A phenylalanine on a β-strand lies among leucines and other nonpolar side chains, where a sheet meets a helix in an archaeal Roadblock/LAMTOR2 domain-containing protein. This surface is the target for a 67-residue minibinder with three helices. All structures and binding outcomes here come from prediction rather than measurement.

Target sequence: MEGPKQELPDILFLVLHEGGTLIYAYPPIGKQGHSLASLVSAISALGEQLLGKTEEVSHTSVGKYTVSFLQQGEVIYSLFISKKCEGDFRGLLLTLSDLVRSDFPAQISDGILEMEGGTEDLTRNIEGTIKTYRRLLK

Starting binder: STREELRKLQKRIDDYLEKNPPTKEEVEELAEELKRLVKEDPDLDVEEVFKAAAGIALLMIEIEINN

The two are predicted to dock like this:
Amino acid sequence: MEGPKQELPDILFLVLHEGGTLIYAYPPIGKQGHSLASLVSAISALGEQLLGKTEEVSHTSVGKYTVSFLQQGEVIYSLFISKKCEGDFRGLLLTLSDLVRSDFPAQISDGILEMEGGTEDLTRNIEGTIKTYRRLLK
Amino acid sequence: STREELRKLQKRIDDYLEKNPPTKEEVEELAEELKRLVKEDPDLDVEEVFKAAAGIALLMIEIEINN
Repeated sequence: MEGPKQELPDILFLVLHEGGTLIYAYPPIGKQGHSLASLVSAISALGEQLLGKTEEVSHTSVGKYTVSFLQQGEVIYSLFISKKCEGDFRGLLLTLSDLVRSDFPAQISDGILEMEGGTEDLTRNIEGTIKTYRRLLK
Repeated sequence: STREELRKLQKRIDDYLEKNPPTKEEVEELAEELKRLVKEDPDLDVEEVFKAAAGIALLMIEIEINN
């Protein structure tokens, strides 16, 4: 019997360490890390070796998504936005990355996102930011 | 050439994104091939490599969500 597959989220935010570790994802993706880590390791190596620029947002079109990333030090922030939800994705990525750096500055540099209480406050702030972004799209 | 291999890899990624969902093993093969190409040819177009990597990541996310 053919049932509908789960659709990808319209907006997906990933935080990755250049060594291939998935540090954070919103919305949460089932298993932490292993299969995404190997693919993101390729992206991370590219960002480290080929672009030569930090703090600039790069983007490309993939399928129904605009995919953007921002490398800051050893961390790569990536944003997948469905083209039907496309607006100021650069501003959204910058805002989301600022939230992560504000809450976990030392943990991010080590590629480990652990703290008391986990990431619930970060997730709430990210969710609120994404909700505001969606409201402004109308 | 390595550039032609990258374009073939991109075509496979695009086909998977549009029609024929891959197995996890198939996506891992794509990732290994991309890593090999980048290692073998430092002169590959950065934007083409980024597009391939983003496509592979999207395929992996699809697999993880549907598992």

Each mutant is compared with the parent, meaning the best design so far. Swapped residues always belong to the binder, and the residues they touch belong to the target.

The first mutant combines p.Val49Trp, p.Ile61Met and p.Glu62Val in helix 3. In the parent, Val49 touches target Leu46, Ile61 touches Leu8, Leu12 and Phe80, and Glu62 rests on Leu8. In prediction, this looks like a worse binder than the parent. Trp49 meets Ser41 and Ala42, Met61 trades Leu8 for Leu14, and Val62 adds Gln6. The binder shifts position, perhaps to accommodate the bulky tryptophan.

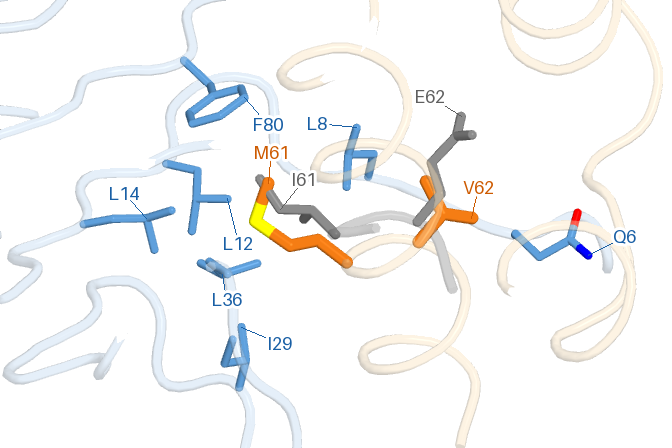
The p.Ile61Met and p.Glu62Val swaps near target Gln6, Leu8, Leu12 and Phe80, with old side chains gray, new ones orange and target residues blue. Here and below, any dashes link polar atoms that lie close in one sampled model; the discussion ignores those that don't recur across predictions.

Next come p.Leu17Ile in helix 1 and p.Phe50Arg in helix 3. Leu17 grazes target Val62 and Gly63, while Phe50 lies against His59, Thr60 and Phe69. The mutant is predicted to bind about the same, so the parent stays. Ile17 remains peripheral, and Arg50 touches target Leu46 and Phe69 and hydrogen-bonds to Ser58. Its long hydrocarbon stem may partly replace the ring.

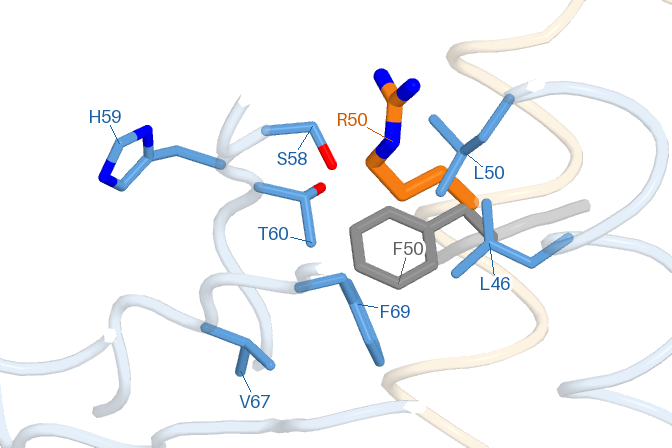
The p.Phe50Arg swap near target Leu46, Ser58, His59 and Phe69.

The swaps p.Val46Tyr, p.Val49Leu and p.Gly55Phe all enlarge helix 3 residues. Val46 contacts target Leu50 and Leu51, Val49 contacts target Leu46, and Gly55 skims Val62. Under these swaps, the interface is expected to become weaker. Tyr46 meets Leu50 and Lys53, Leu49 keeps its partner, and Phe55 presses on Val62. Binder Lys51 loses its hydrogen bond to the target Ser61 backbone, suggesting that the added bulk disturbs the helix's seating.

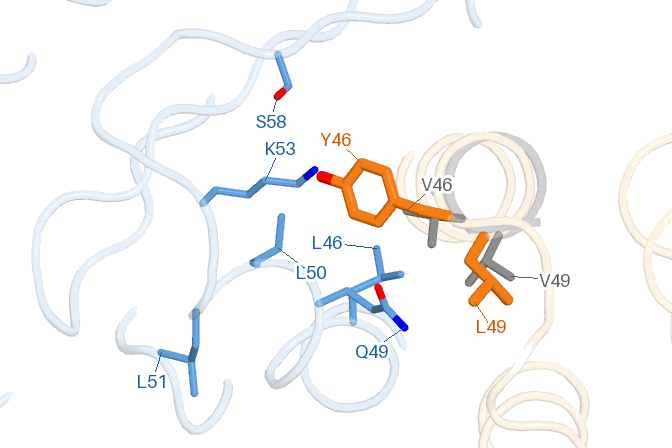
The p.Val46Tyr and p.Val49Leu swaps beside target Leu46, Leu50, Leu51 and Lys53.

Another mutant joins p.Ala31Met in helix 2 with p.Phe50Ala and p.Glu64Val. Ala31 hardly reaches target Leu39, Phe50 covers His59, Thr60 and Phe69, and Glu64 hydrogen-bonds to Ser35. As modelled, it may well bind as tightly as the parent, which is retained. Ala50 keeps only Phe69, but Met31 engages Leu39 and Ala42, and Val64 finds Gln32 and Leu36. New nonpolar contacts could offset the missing ring.

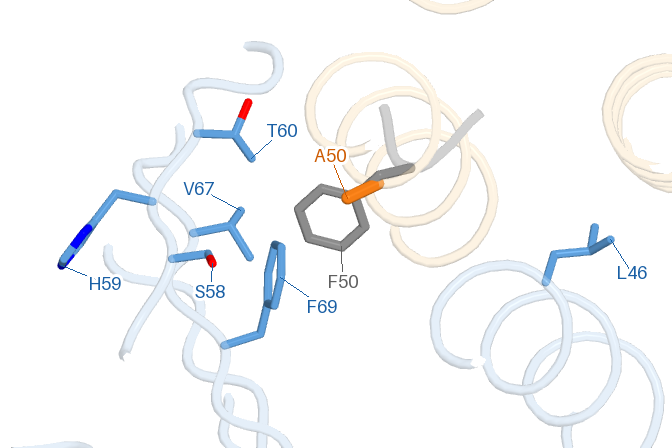
The p.Phe50Ala swap near target His59, Thr60 and Phe69.

Now consider p.Pro21Ile, p.Lys51Arg and p.Glu64Asp. Pro21, in a loop, has no consistent partner, while Lys51 bonds to the target Ser61 backbone and Glu64 to Ser35. The target is predicted to find this mutant an essentially unchanged partner, and the parent stands. Ile21 stays unengaged, Arg51 lies on Thr60 and Val62, and Asp64 touches Lys31. Both hydrogen bonds disappear, so neither seems indispensable when other contacts take over.

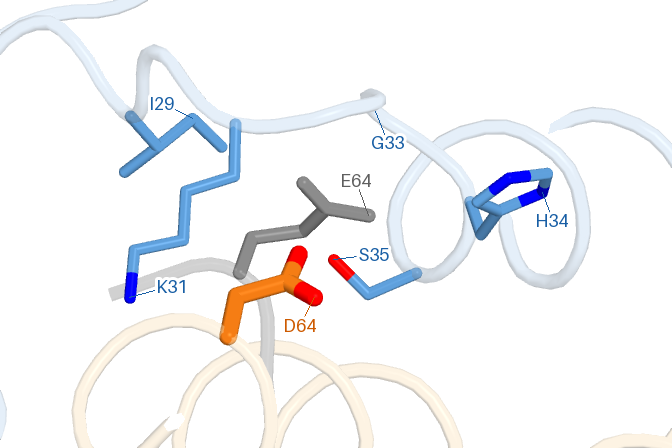
The p.Glu64Asp swap near target Lys31 and Ser35.

At the end of helix 3 come p.Glu64Gly, p.Ile65Pro and p.Asn66Gln. Glu64 bonds to target Ser35, Ile65 touches Gln6 and Leu8, and Asn66 bonds to the Gln6 backbone. The computed grip neither tightens nor loosens, and the swaps are dropped. Gly64 and Pro65 only brush Gln6 and Gln32, while Gln66 reaches Met1 and Glu2. The binder shifts, and a new salt bridge from its Glu62 to target Lys5 may compensate.

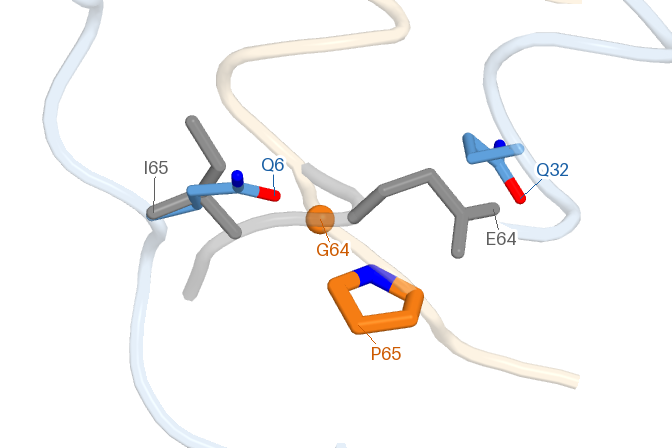
The p.Ile65Pro and p.Glu64Gly swaps near target Gln6 and Gln32, with the old binder overlaid on the new pose.

The next set is p.Phe50Ile, p.Ile61Phe and p.Ile65Arg. Phe50 touches target His59, Thr60 and Phe69; Ile61 touches Leu8, Leu12 and Phe80; Ile65 touches Gln6 and Leu8. The modelled mutant looks like a poorer binder than the parent. Ile50 contacts target Leu46 and Phe69, and Arg65 hydrogen-bonds to Gln6. Phe61 leaves Phe80 for Pro9 and Ile29, hinting that a ring fits poorly where isoleucine sat.

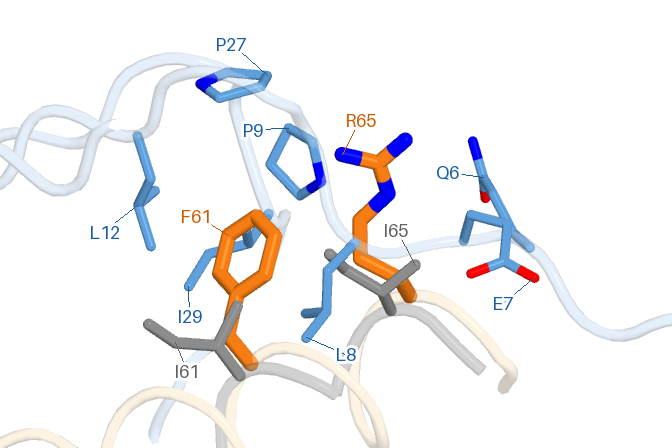
The p.Ile61Phe and p.Ile65Arg swaps among target Gln6, Leu8, Pro9, Leu12 and Ile29.

Also in helix 3 are p.Val46Leu, p.Phe50Met and p.Ala57Met. Val46 meets target Leu50 and Leu51, Phe50 meets His59, Thr60 and Phe69, and Ala57 meets Phe80. Here the prediction is better binding, and this mutant becomes the parent. Binder Leu46 keeps target Leu50, Met50 touches Ser58 and Phe69, and Met57 spans Phe69 and Phe80. Flexible methionine plausibly fills nonpolar space that alanine leaves open, although no swap is tested alone.

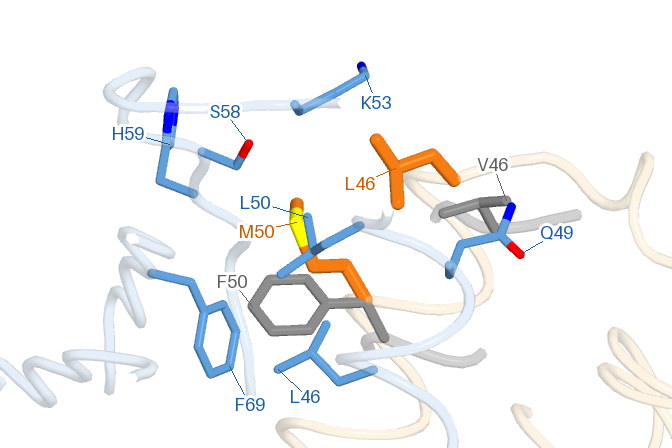
The p.Phe50Met and p.Val46Leu swaps near target Leu50, Ser58 and Phe69.

The swaps p.Val27Ala and p.Ala31Gly in helix 2, with p.Ile56Glu in helix 3, alter residues that lack a stable target contact. Under them, the interface is predicted to become stronger, and all three are carried forward. Ala27 remains unengaged, Gly31 grazes target Ser41, and Glu56 rests on Ala42. Smaller side chains may let helix 2 approach the target's helix, but these modest contacts do not fully explain the gain.

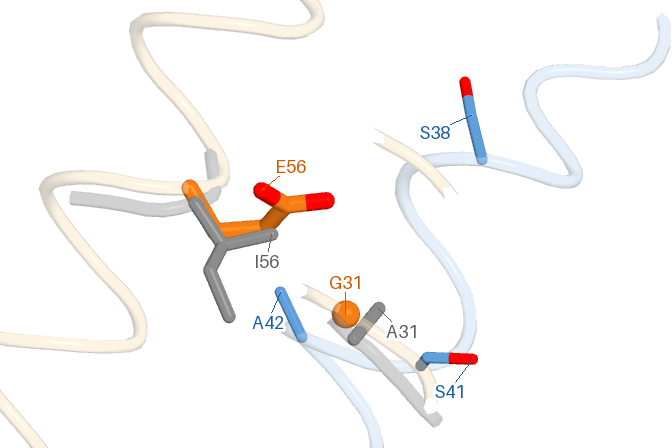
The p.Ile56Glu and p.Ala31Gly swaps beside target Ser38, Ser41 and Ala42.

This parent receives p.Glu32Gln, p.Met57Phe and p.Glu62Arg. Glu32, in helix 2, hydrogen-bonds to target Ser41, Met57 now touches Leu39, Phe69 and Phe80, and Glu62 touches Leu8. By computation, the mutant may well bind less tightly than the parent. Gln32 disengages, Arg62 adds Gln6, and Phe57 gains Leu14, Leu16 and Ile43 but loses Phe69. The missing bond, rigid ring or reversed charge could each outweigh the extra contacts.

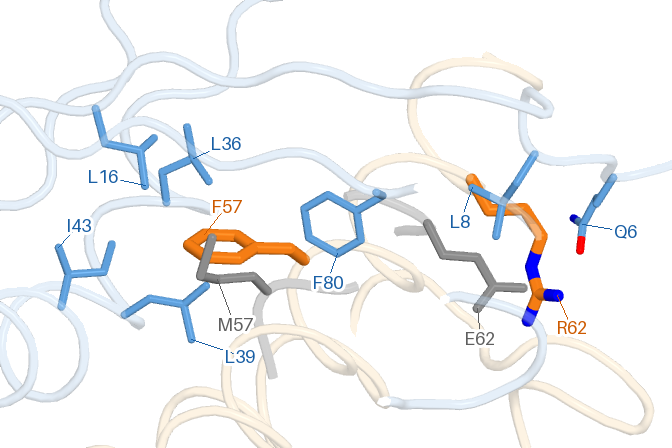
The p.Met57Phe and p.Glu62Arg swaps among target Leu8, Leu16, Leu39, Ile43 and Phe80.

Outside helix 3 come p.Asp14Glu, p.Pro21Val and p.Lys35Leu. Asp14, in helix 1, skims target Val62, Pro21 has no regular partner, and Lys35, in helix 2, lies against Ser41. The target is expected to find this a far looser partner. No reliable bound arrangement emerges, so new contacts cannot be assigned. One possibility is that leucine suits the polar surroundings of target Ser41 poorly.

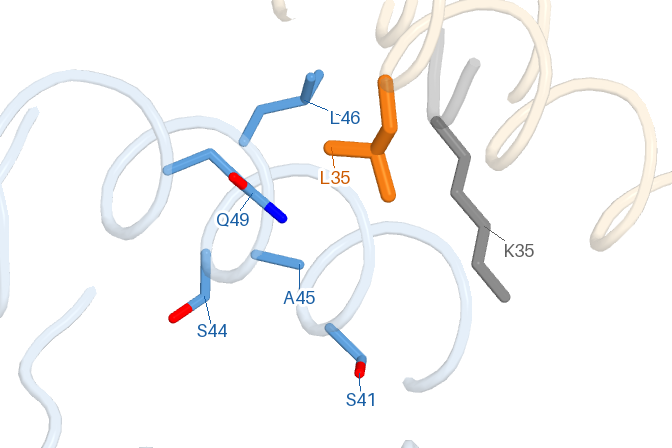
The p.Lys35Leu swap near target Ser41, Ser44 and Ala45.

The pair p.Leu34Glu and p.Glu62Ile changes helix 2's Leu34, which touches target Ala45, and helix 3's Glu62, which touches Leu8. The predicted grip loosens greatly. Again the binder cannot be placed with confidence. Putting a carboxylate at a nonpolar contact is probably costly, but every mutant that replaces Glu62 also fares worse, so the blame cannot be divided.

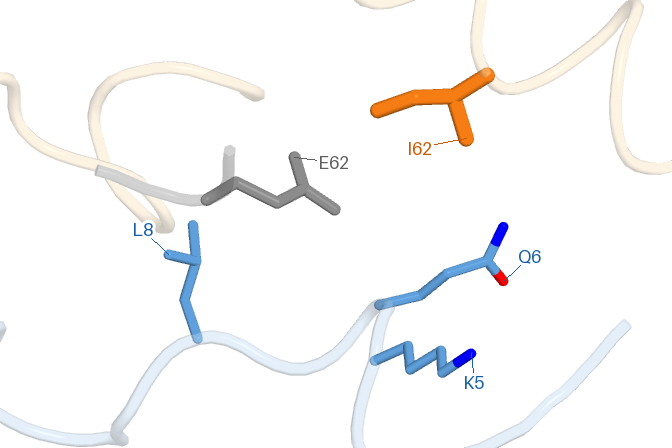
The p.Glu62Ile swap near target Lys5, Gln6 and Leu8, with the mutant overlaid on the parent's pose.

Back in helix 3 are p.Leu46Met, p.Lys51Tyr and p.Ile65Val. Binder Leu46 touches target Gln49 and Leu50, Lys51 bonds to the Ser61 backbone, and Ile65 now touches Ile29. In the prediction, this looks like a weaker binder than the parent. Met46 keeps only Leu50, Val65 moves to Leu8, and Tyr51 lies on Ser61 and Val62 without the hydrogen bond. The ring's packing may not repay that loss.

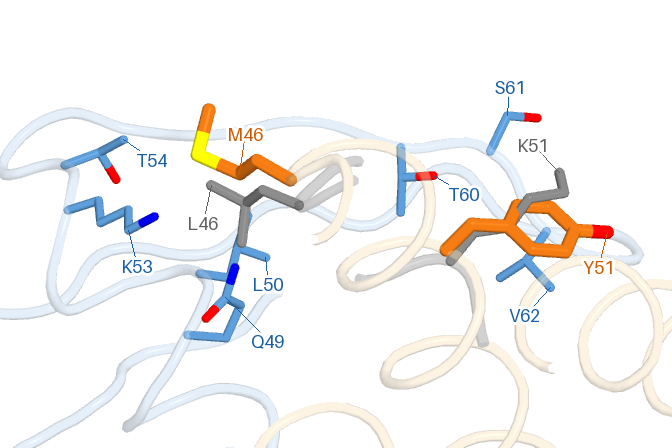
The p.Leu46Met and p.Lys51Tyr swaps near target Gln49, Leu50, Ser61 and Val62.

Another pair is p.Leu17Tyr and p.Lys51Leu. Leu17 brushes target Val62 and Gly63, and Lys51 makes its bond to Ser61. This mutant is computed to bind far worse. Tyr17 finds no lasting partner, and Leu51 only skims Thr60, Ser61 and Val62. Since arginine is tolerated earlier, this target strand may prefer a long, positively charged neighbor, though Tyr17 could contribute too.

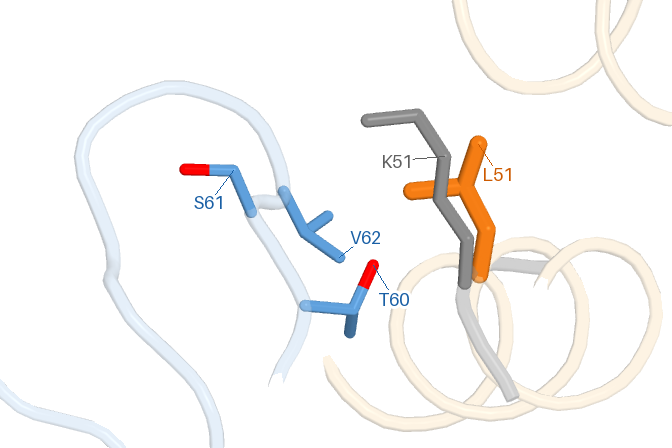
The p.Lys51Leu swap beside target Thr60, Ser61 and Val62.

Next, p.Leu44Tyr in a loop accompanies p.Leu58Ile in helix 3. Leu44 grazes target Gln49, and Leu58 sits against Tyr65 and Phe80. Under these swaps, the modelled interface becomes neither stronger nor weaker, and neither swap is kept. Tyr44 hydrogen-bonds to Gln49, while Ile58 retains both aromatic partners and adds Leu8. The contacts do not explain why these additions bring no gain.

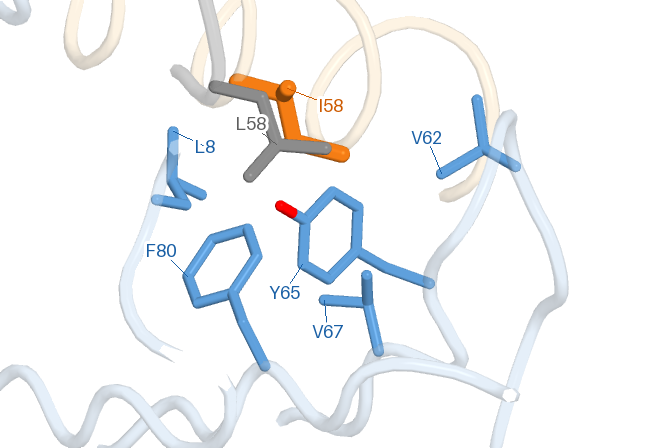
The p.Leu58Ile swap among target Leu8, Tyr65 and Phe80.

The swap p.Asp14Glu returns, now with p.Lys35Gln. Asp14 hardly reaches target Val62, and Lys35 rests on Ser41. As predicted, the mutant may well bind more tightly than the parent, and both swaps are kept. The longer Glu14 hydrogen-bonds to the Gly63 backbone, and Gln35 bonds to Ser41. Both bonds plausibly help. Because Glu14 appears here too, the earlier large loss more likely traces to p.Lys35Leu or p.Pro21Val.

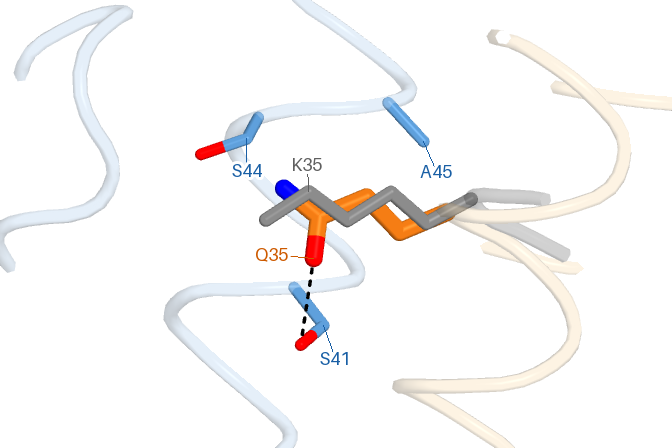
The p.Lys35Gln swap beside target Ser41, Ser44 and Ala45.

This last mutant is the best overall, with a confidently modelled interface and far better predicted binding than the start. It carries p.Asp14Glu, p.Val27Ala, p.Ala31Gly, p.Lys35Gln, p.Val46Leu, p.Phe50Met, p.Ile56Glu and p.Ala57Met.

Final binder: STREELRKLQKRIEDYLEKNPPTKEEAEELGEELQRLVKEDPDLDLEEVMKAAAGEMLLMIEIEINN

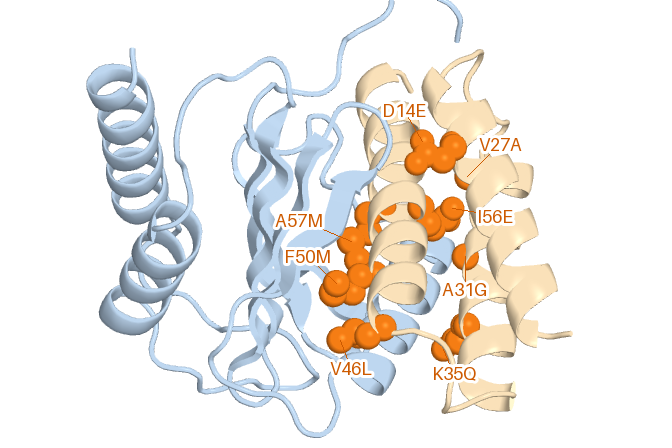
The whole final complex, with the target pale blue, the binder pale orange and side chains that differ from the start as orange spheres.

The predictions favor a nonpolar helix 3 face laid across target Leu8, Tyr65, Phe69 and Phe80. On the binder, that means flexible methionines at 50 and 57, a small Ala54, and aliphatic residues at 58 and 61, with position 50 fairly tolerant. Binder Leu34, Val38, Leu46 and Val49 cover the target's helix around Ala45, Gln49 and Leu50.

Around this core they favor polar side chains that reach hydrogen-bond partners: binder Glu14, Lys51 and Asn66 for the backbones of target Gly63, Ser61 and Gln6, and binder Gln35 and Glu56 for target Ser41 and Ser38. They disfavor binders with larger residues at 49, rings at 57 or 61, a charge at 34, leucine at 35, uncharged residues at 51 or replacements for Glu62, although each of these cautions is inferred from swaps made in combination.